The target is a HEAT repeat domain-containing protein from Verrucomicrobiota: MRISRQQKLWTAWGGCALLIAMLAIAYFSGHIQFMNPANALRSQAEPDRFDGLIYIANKGTEGRRWQYLVIQTLSNDPSPDIREMAVITLRELGKDAESMKCLRKCLATEKEAIVKEAIKDLLWQWQP

The starting binder is a nanobody, numbered sequentially along its chain: EVQLVESGGGLVQAGGSLRLSCVASGITIKSAILAWYRQPPGNERDWVATIISDREYYADSVKGRFTVSRDNAKNTLYLQMNSLEPEDTATYYCWDMRRNIWGQGTLVTVSS

Modelled complex:
């Protein structure tokens, strides 16, 4: 079976366009670290979860669309470093009633001193 | 009063190396969460690396080329940058993430 020259060009042409588009997406993502934070925060690899929190924090108040993930991370992540980063991320999202509710609840159950102090400090900063 | 002062920026050719320093005063960096960010000309700030406890975290674009470290005796954060590329051209900032304090930045220019 022989592929015509036109089919080879057509296949290469379509493949090149797709590859160029994917390279452009990867290039701009590399400069902004564009990622899906939901996937990052579900990763078993701690560095991925840290990357997800940094991405969300860097969005500022626009990152509030992922607030529920940050709250879940503060409540459940096995790493105290990640839980502390979650508190820092909530700070960068801005004062919010749902975040304050979570911080008070998490403070009552948090066992790591560094994380407890981060929670207390943020609640202090956010009090009227 | 907490201050972070970056230094070590400059002009370097592609493929070269440079080490940035961030000297902290008013805090002890041993327990801090410290990060390097960079802002390329005309663009937004990009995360580069973070050090917390004994763990180091890197953006994918710098993994294997950059190393973050600290010297507790000198109260100084370092960024070792190897195999520099023109895309690494930026003003580099250190950030105390816990205290939300930024340095003033140091310019790195990588020529081809």
């Amino acid at each position: 079976m022989r592929i015509s020259r036109q089919q080879k060009l057509w296949t290469a042409w379509g493949g090149c366009a797709l590859l160029i588009a994917m390279l452009a997406i990867a290039y701009f993502s590399g400069h902004i670290q564009f990622m899906n934070p939901a996937n990052a925060l579900r990763s078993q690899a701690e560095p991925d979860r840290f990357d997800g929190l940094i991405y969300i924090a860097n969005k500022g108040t626009e990152g509030r669309r992922w607030q529920y993930l940050v709250i879940q991370t503060l409540s459940n992540d096995p790493s105290p470093d990640i839980r502390e980063m979650a508190v820092i991320t909530l700070r960068e999202l801005g004062k919010d009633a749902e975040s304050m509710k979570c911080l008070r609840k998490c403070l009552a159950t948090e066992k790591e001193a560094i994380v407890k102090e981060a929670i207390k400090d943020l609640l202090w900063q956010w009090q009227p | 009063e907490v201050q972070l002062v970056e230094s070590g920026g400059g002009l370097v050719q592609a493929g070269g190396s440079l080490r940035l320093s961030c000297v902290a005063s008013g805090i002890t960096i041993k327990s801090a969460i410290l990060a390097w960010y960079r802002q390329p000309p005309g663009n937004e700030r990009d995360w580069v690396a973070t050090i917390i406890s004994d763990r180091e975290y890197y953006a994918d674009s710098v993994k294997g080329r950059f190393t973050v470290s600290r010297d507790n005796a000198k109260n100084t954060l370092y960024l070792q940058m190897n195999s520099l590329e023109p895309e690494d051209t930026a003003t580099y900032y250190c950030w105390d993430m816990r205290r939300n304090i930024w340095g003033q930045g140091t310019l790195v220019t990588v020529s081809s």

All structures and changes in binding described here are predictions, not measurements.

## Variant 1: Arg99→His

Binder Arg99, in CDR3, makes no steady contact with the target. If it becomes histidine, binding is predicted to stay about flat. Histidine finds no partner either, which probably explains the indifference. The starting design remains the current lead.

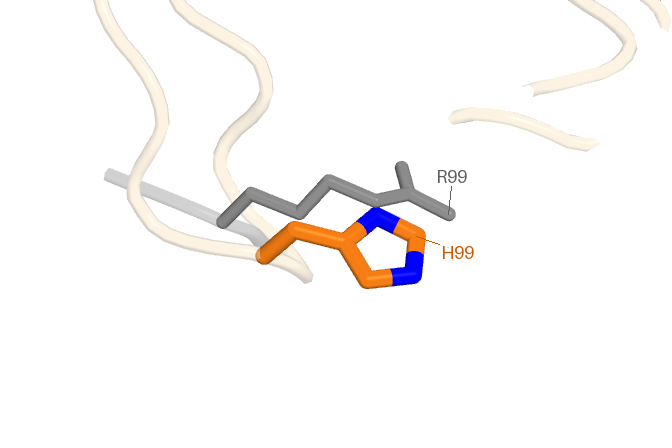
Arg99→His, with the old side chain gray and the new one orange; target residues, blue in other close-ups, are too distant to appear. Each close-up shows one of several predicted models, with close polar atoms joined by dashes; a bond that most other predictions lack is treated as absent in the text.

## Variant 2: Asn100→Asp

Next along CDR3, Asn100 rests against target Arg91. With Asn100→Asp, predicted affinity falls. An acid beside an arginine sounds attractive, but the variant has no reliable modelled pose, so contacts cannot explain the loss.

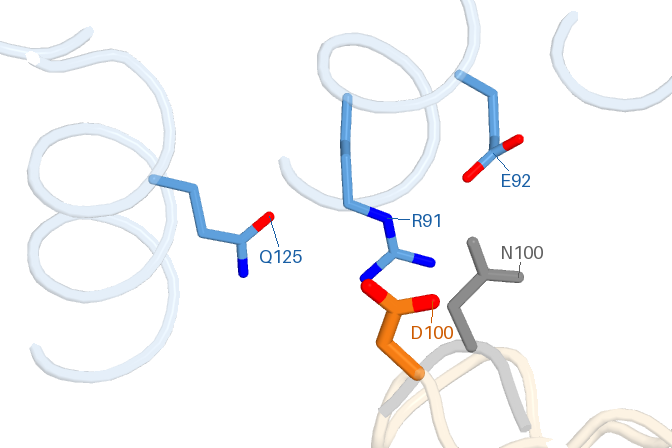
Asn100→Asp, with target Arg91, Glu92 and Gln125.

## Variant 3: Met97→Tyr

In CDR3, Met97 packs against target Met85 while its backbone hydrogen-bonds to target Arg91. The prediction classes Met97→Tyr as affinity-reducing. The binder cannot be placed with confidence; perhaps a rigid ring fits poorly where flexible methionine can adapt.

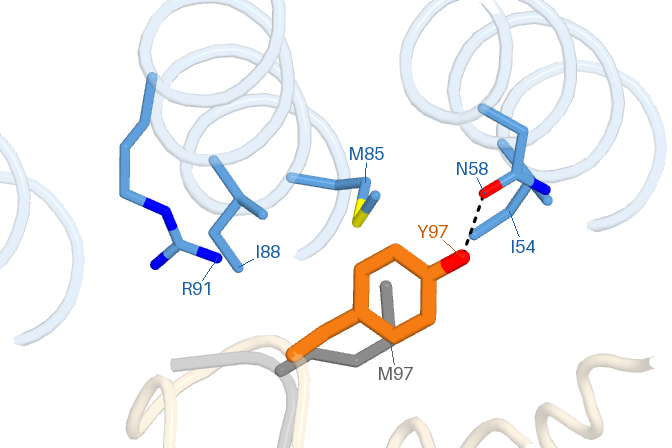
Met97→Tyr, with target residues including Met85, Ile88 and Arg91.

## Variant 4: Arg98→His

Arg98 of CDR3 forms a salt bridge with target Glu84. According to the prediction, Arg98→His makes the binder far worse at holding the target. No dependable pose emerges. Histidine is shorter and mostly uncharged, so it probably cannot maintain the bridge.

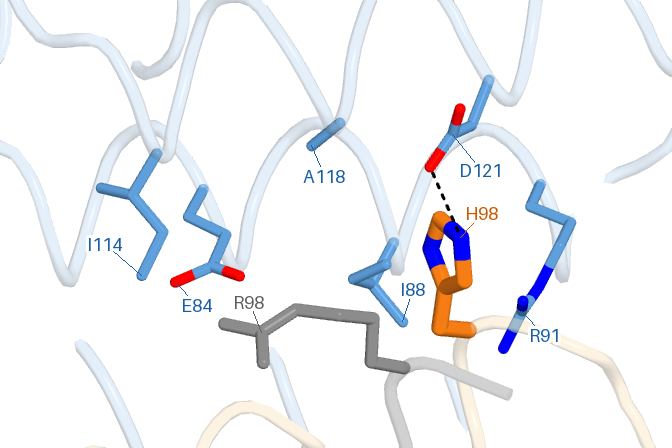
Arg98→His, with target residues including Glu84, Arg91 and Asp121.

## Variant 5: Arg98→Trp

Arg98→Trp replaces the same partner of target Glu84 with a large aromatic residue. This mutation is predicted to strongly disfavor binding. The pose is again uncertain, and the two substitutions together suggest that a ring cannot stand in for arginine's charge and reach.

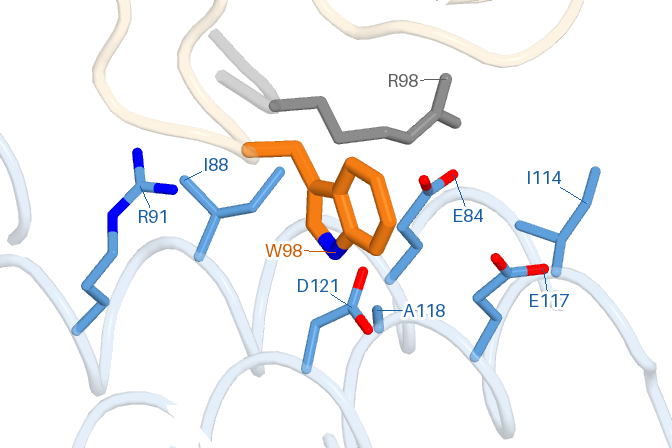
Arg98→Trp, with target residues including Glu84, Glu117 and Asp121.

## Variant 6: Arg55→Asn

In CDR2, Arg55 forms salt bridges with target Glu46 and Asp81. Placed in the current lead, Arg55→Asn shifts predicted binding favorably and is carried forward.

Asn55 hydrogen-bonds to target Asp81. Elsewhere, binder Trp47 gains packing against target Phe50, although binder Asp60 now lies near the like-charged target Asp51. The smaller residue may let the surfaces settle together, outweighing the lost bridges.

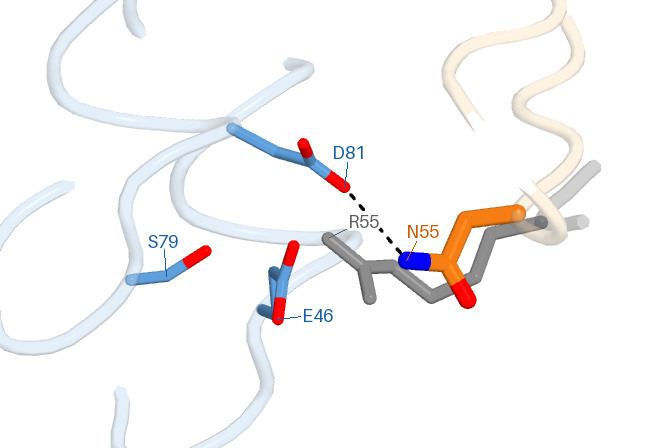
Arg55→Asn, with target Glu46, Ser79 and Asp81.

## Variant 7: Asn100→Phe

Binder Asn100 offers target Arg91 a small polar amide. If phenylalanine takes its place, binding is expected to drop sharply. There is no trustworthy pose to inspect, but the ring may be too bulky for this spot.

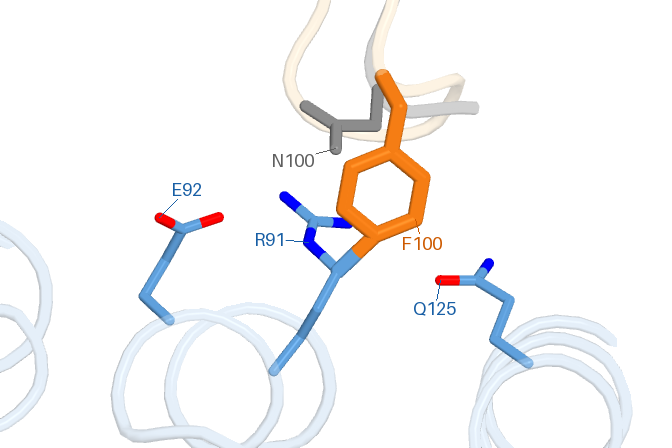
Asn100→Phe, with target Arg91, Glu92 and Gln125.

## Variant 8: Thr50→Asp

The binder's Thr50, in CDR2, lies against the target's Phe50. With Thr50→Asp, computed affinity falls steeply. The arrangement of the complex is unresolved. A plausible cause is the cost of stripping water from a carboxylate to set it against a nonpolar ring.

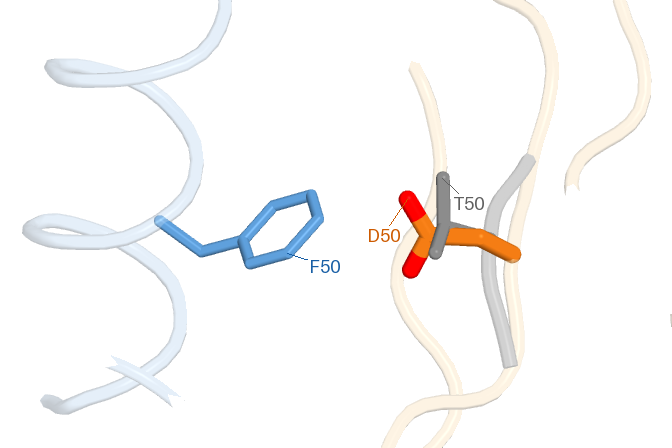
Thr50→Asp laid onto the earlier design's pose, with target Phe50.

## Variant 9: Asn100→Tyr

Asn100→Tyr swaps the binder's amide beside target Arg91 for a ring bearing a hydroxyl. The mutation is predicted to be strongly affinity-reducing. As with phenylalanine, no convincing pose appears, suggesting that a polar tip does not make up for the bulk.

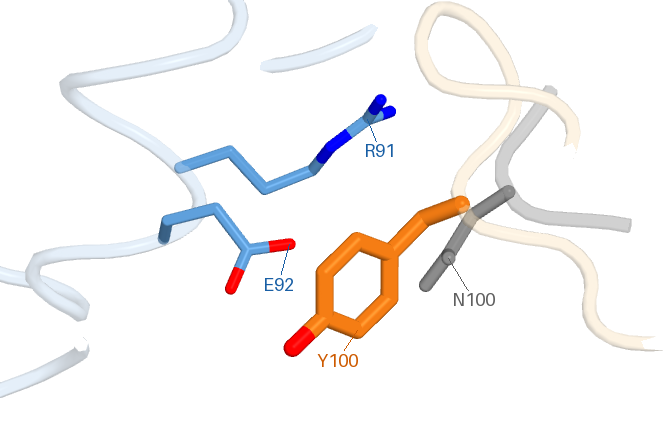
Asn100→Tyr, with target Arg91 and Glu92.

## Variant 10: Tyr57→Trp

Tyr57 in CDR2 hydrogen-bonds to target Glu46 and packs against it, Pro47 and Phe50. In the prediction, Tyr57→Trp leaves the binder worse at holding the target.

Tryptophan keeps target Pro47 and Phe50 but loses Glu46. Binder Trp47 also loses target Phe50, while binder Ile52 and Asn55 lose their packing and hydrogen bond to target Asp81. The larger ring probably unsettles its neighbors, besides lacking tyrosine's hydroxyl.

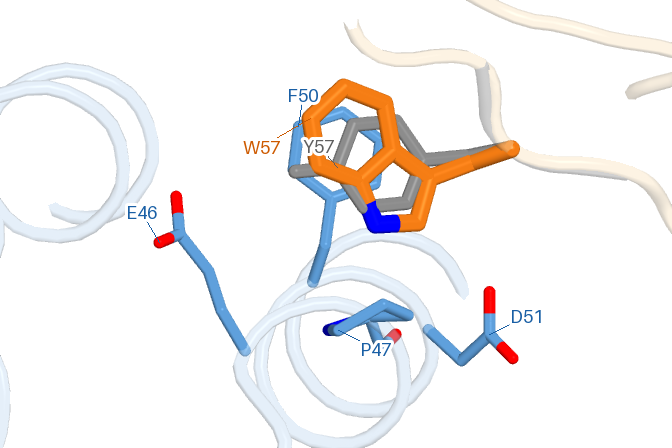
Tyr57→Trp, with the old binder laid onto the new pose beside target Glu46, Pro47, Phe50 and Asp51.

## Variant 11: Ser53→Glu

Ser53 in CDR2 only grazes target Asp81. Introduced into the current lead, Ser53→Glu shifts modelled binding unfavorably.

Glutamate finds no steady partner, and the pose moves. Binder Trp47 loses target Phe50, and the hydrogen bonds from binder Asn55 and Tyr57 to target Asp81 and Glu46, respectively, disappear. Repulsion from this acidic patch is a likely cause.

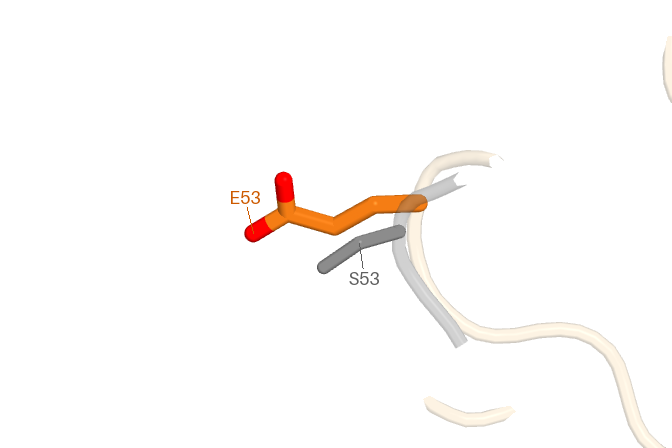
Ser53→Glu, with the old binder laid onto the new pose and no target residue near enough to draw.

## Variant 12: Thr50→Ile

Binder Thr50 meets target Phe50 with a small, partly polar side chain. If it becomes isoleucine, binding is predicted to go down. Ile50 packs against target Ile54 instead, hinting that the larger group does not fit where threonine does, despite being more hydrophobic.

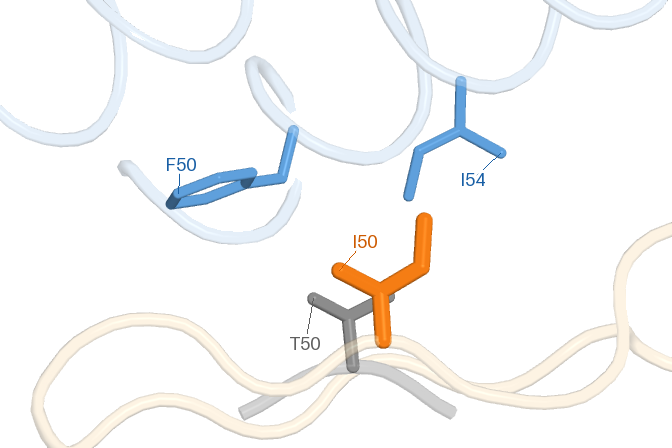
Thr50→Ile, with target Phe50 and Ile54.

## Variant 13: Ile52→Met

Ile52 in CDR2 touches target Phe50 and Asp81. With Ile52→Met, predicted affinity rises substantially, and this variant becomes the current lead.

Met52 lies along target Asp81, Glu84 and Met85, although binder Asn55 loses its hydrogen bond to Asp81. The longer, unbranched chain seems to follow the target helix to surface that isoleucine cannot reach.

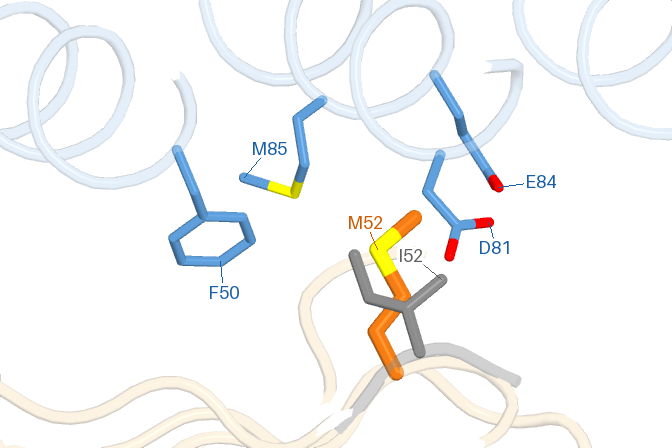
Ile52→Met, with target Phe50, Asp81, Glu84 and Met85.

## Variant 14: Met52→Leu

Met52→Leu puts a branched residue where the binder now spans target Asp81, Glu84 and Met85. The prediction classes it as affinity-reducing. Leucine touches only target Phe50 and Asp81, as isoleucine does, supporting the idea that reach matters here.

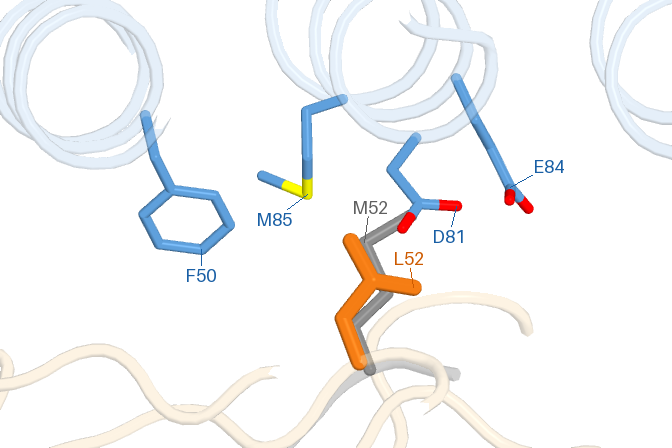
Met52→Leu, with target Phe50, Asp81, Glu84 and Met85.

## Variant 15: Asn100→Thr

Asn100→Thr keeps the binder's residue beside target Arg91 small and polar. According to the prediction, the binder holds the target less well. Threonine still touches Arg91, but binder Trp95 loses its packing against target Glu92. Branching close to the backbone may subtly reshape CDR3.

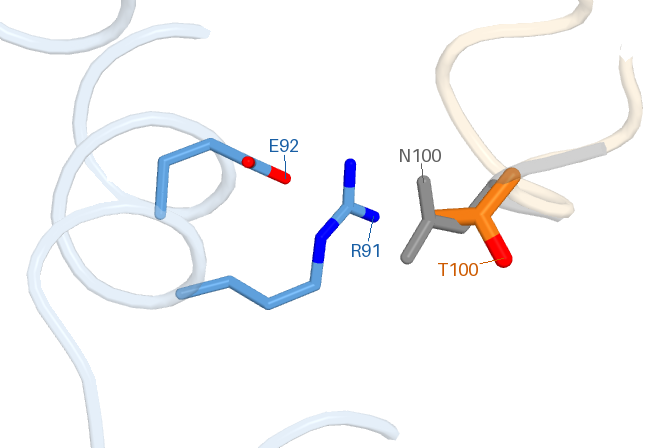
Asn100→Thr, with target Arg91 and Glu92.

## Variant 16: Met52→Lys

Met52→Lys brings a positive charge to the binder position facing target Asp81, Glu84 and Met85. The mutation is computed to strongly disfavor binding.

Lysine forms salt bridges with both acids but gives up Met85. Binder Trp47 and Met97 lose packing against target Phe50 and Ile88, respectively, and binder Ser53 loses a hydrogen bond to target Asp81. The bridges probably cannot repay the lost packing and the cost of partly burying a charge.

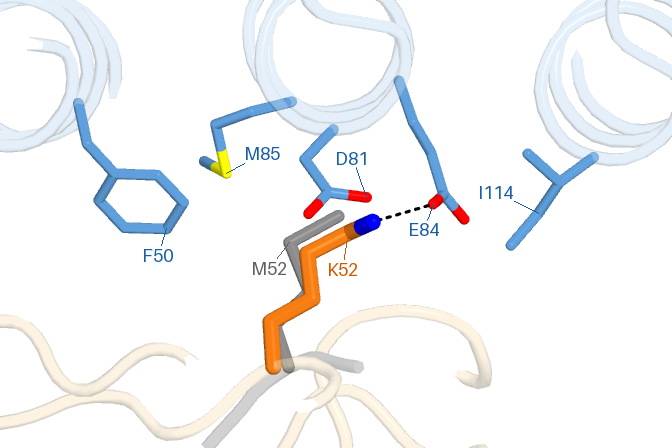
Met52→Lys, with target residues including Asp81, Glu84 and Met85.

## Variant 17: Ile33→Ala

Ile33 in CDR1 leans on target Glu84. Placed in the current lead, Ile33→Ala shifts predicted binding favorably and is kept.

Alanine just brushes target Glu84 and Ile88, but binder Met52 gains contact with target Phe50, and binder Asn55 hydrogen-bonds to target Glu46. In exchange, binder Ser53 loses its hydrogen bond to target Asp81, and binder Asp54 comes near that same acid. Trimming the side chain may give CDR2 room to seat better overall.

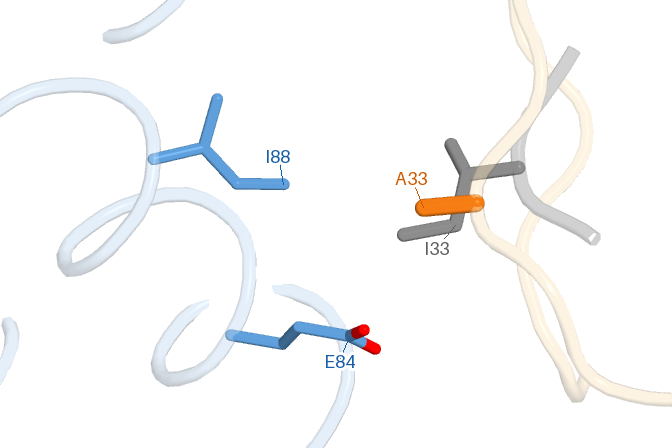
Ile33→Ala, with target Glu84 and Ile88.

## What the target wants

The best design carries Ile33→Ala + Ile52→Met + Arg55→Asn and is predicted to bind far better than the start, with a confidently modelled interface.

Its sequence is: EVQLVESGGGLVQAGGSLRLSCVASGITIKSAALAWYRQPPGNERDWVATIMSDNEYYADSVKGRFTVSRDNAKNTLYLQMNSLEPEDTATYYCWDMRRNIWGQGTLVTVSS

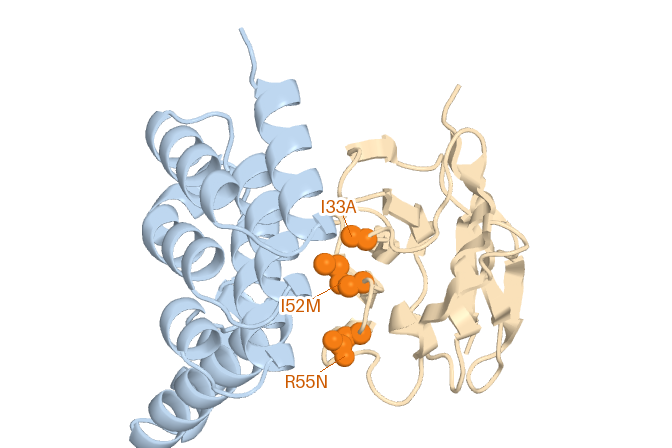
The final complex, with the target pale blue, the binder pale orange and the mutated side chains as orange spheres.

In CDR3, the predictions favor a long, positive side chain at position 98, where arginine bridges target Glu84 and Asp121. They also favor flexible Met97 against target Met85 and Ile88, and the small, neutral amide of Asn100 against target Arg91. The backbones of binder residues 97 and 98 hydrogen-bond to that same arginine.

Around target Phe50, they favor close packing by binder Trp47, Thr50, Met52 and Tyr57. Among the residues tried, position 50 does best small and uncharged, 52 long, unbranched and nonpolar, and 57 as a tyrosine that hydrogen-bonds to target Glu46 and Asp81. Smaller residues at binder positions 33 and 55 appear to help this cluster settle.

The predictions argue against rings at binder positions 97, 98 and 100, acids at 50, 53 and 100, and lysine at 52. Although this target surface is rich in acids, a salt bridge is best judged together with the packing around it.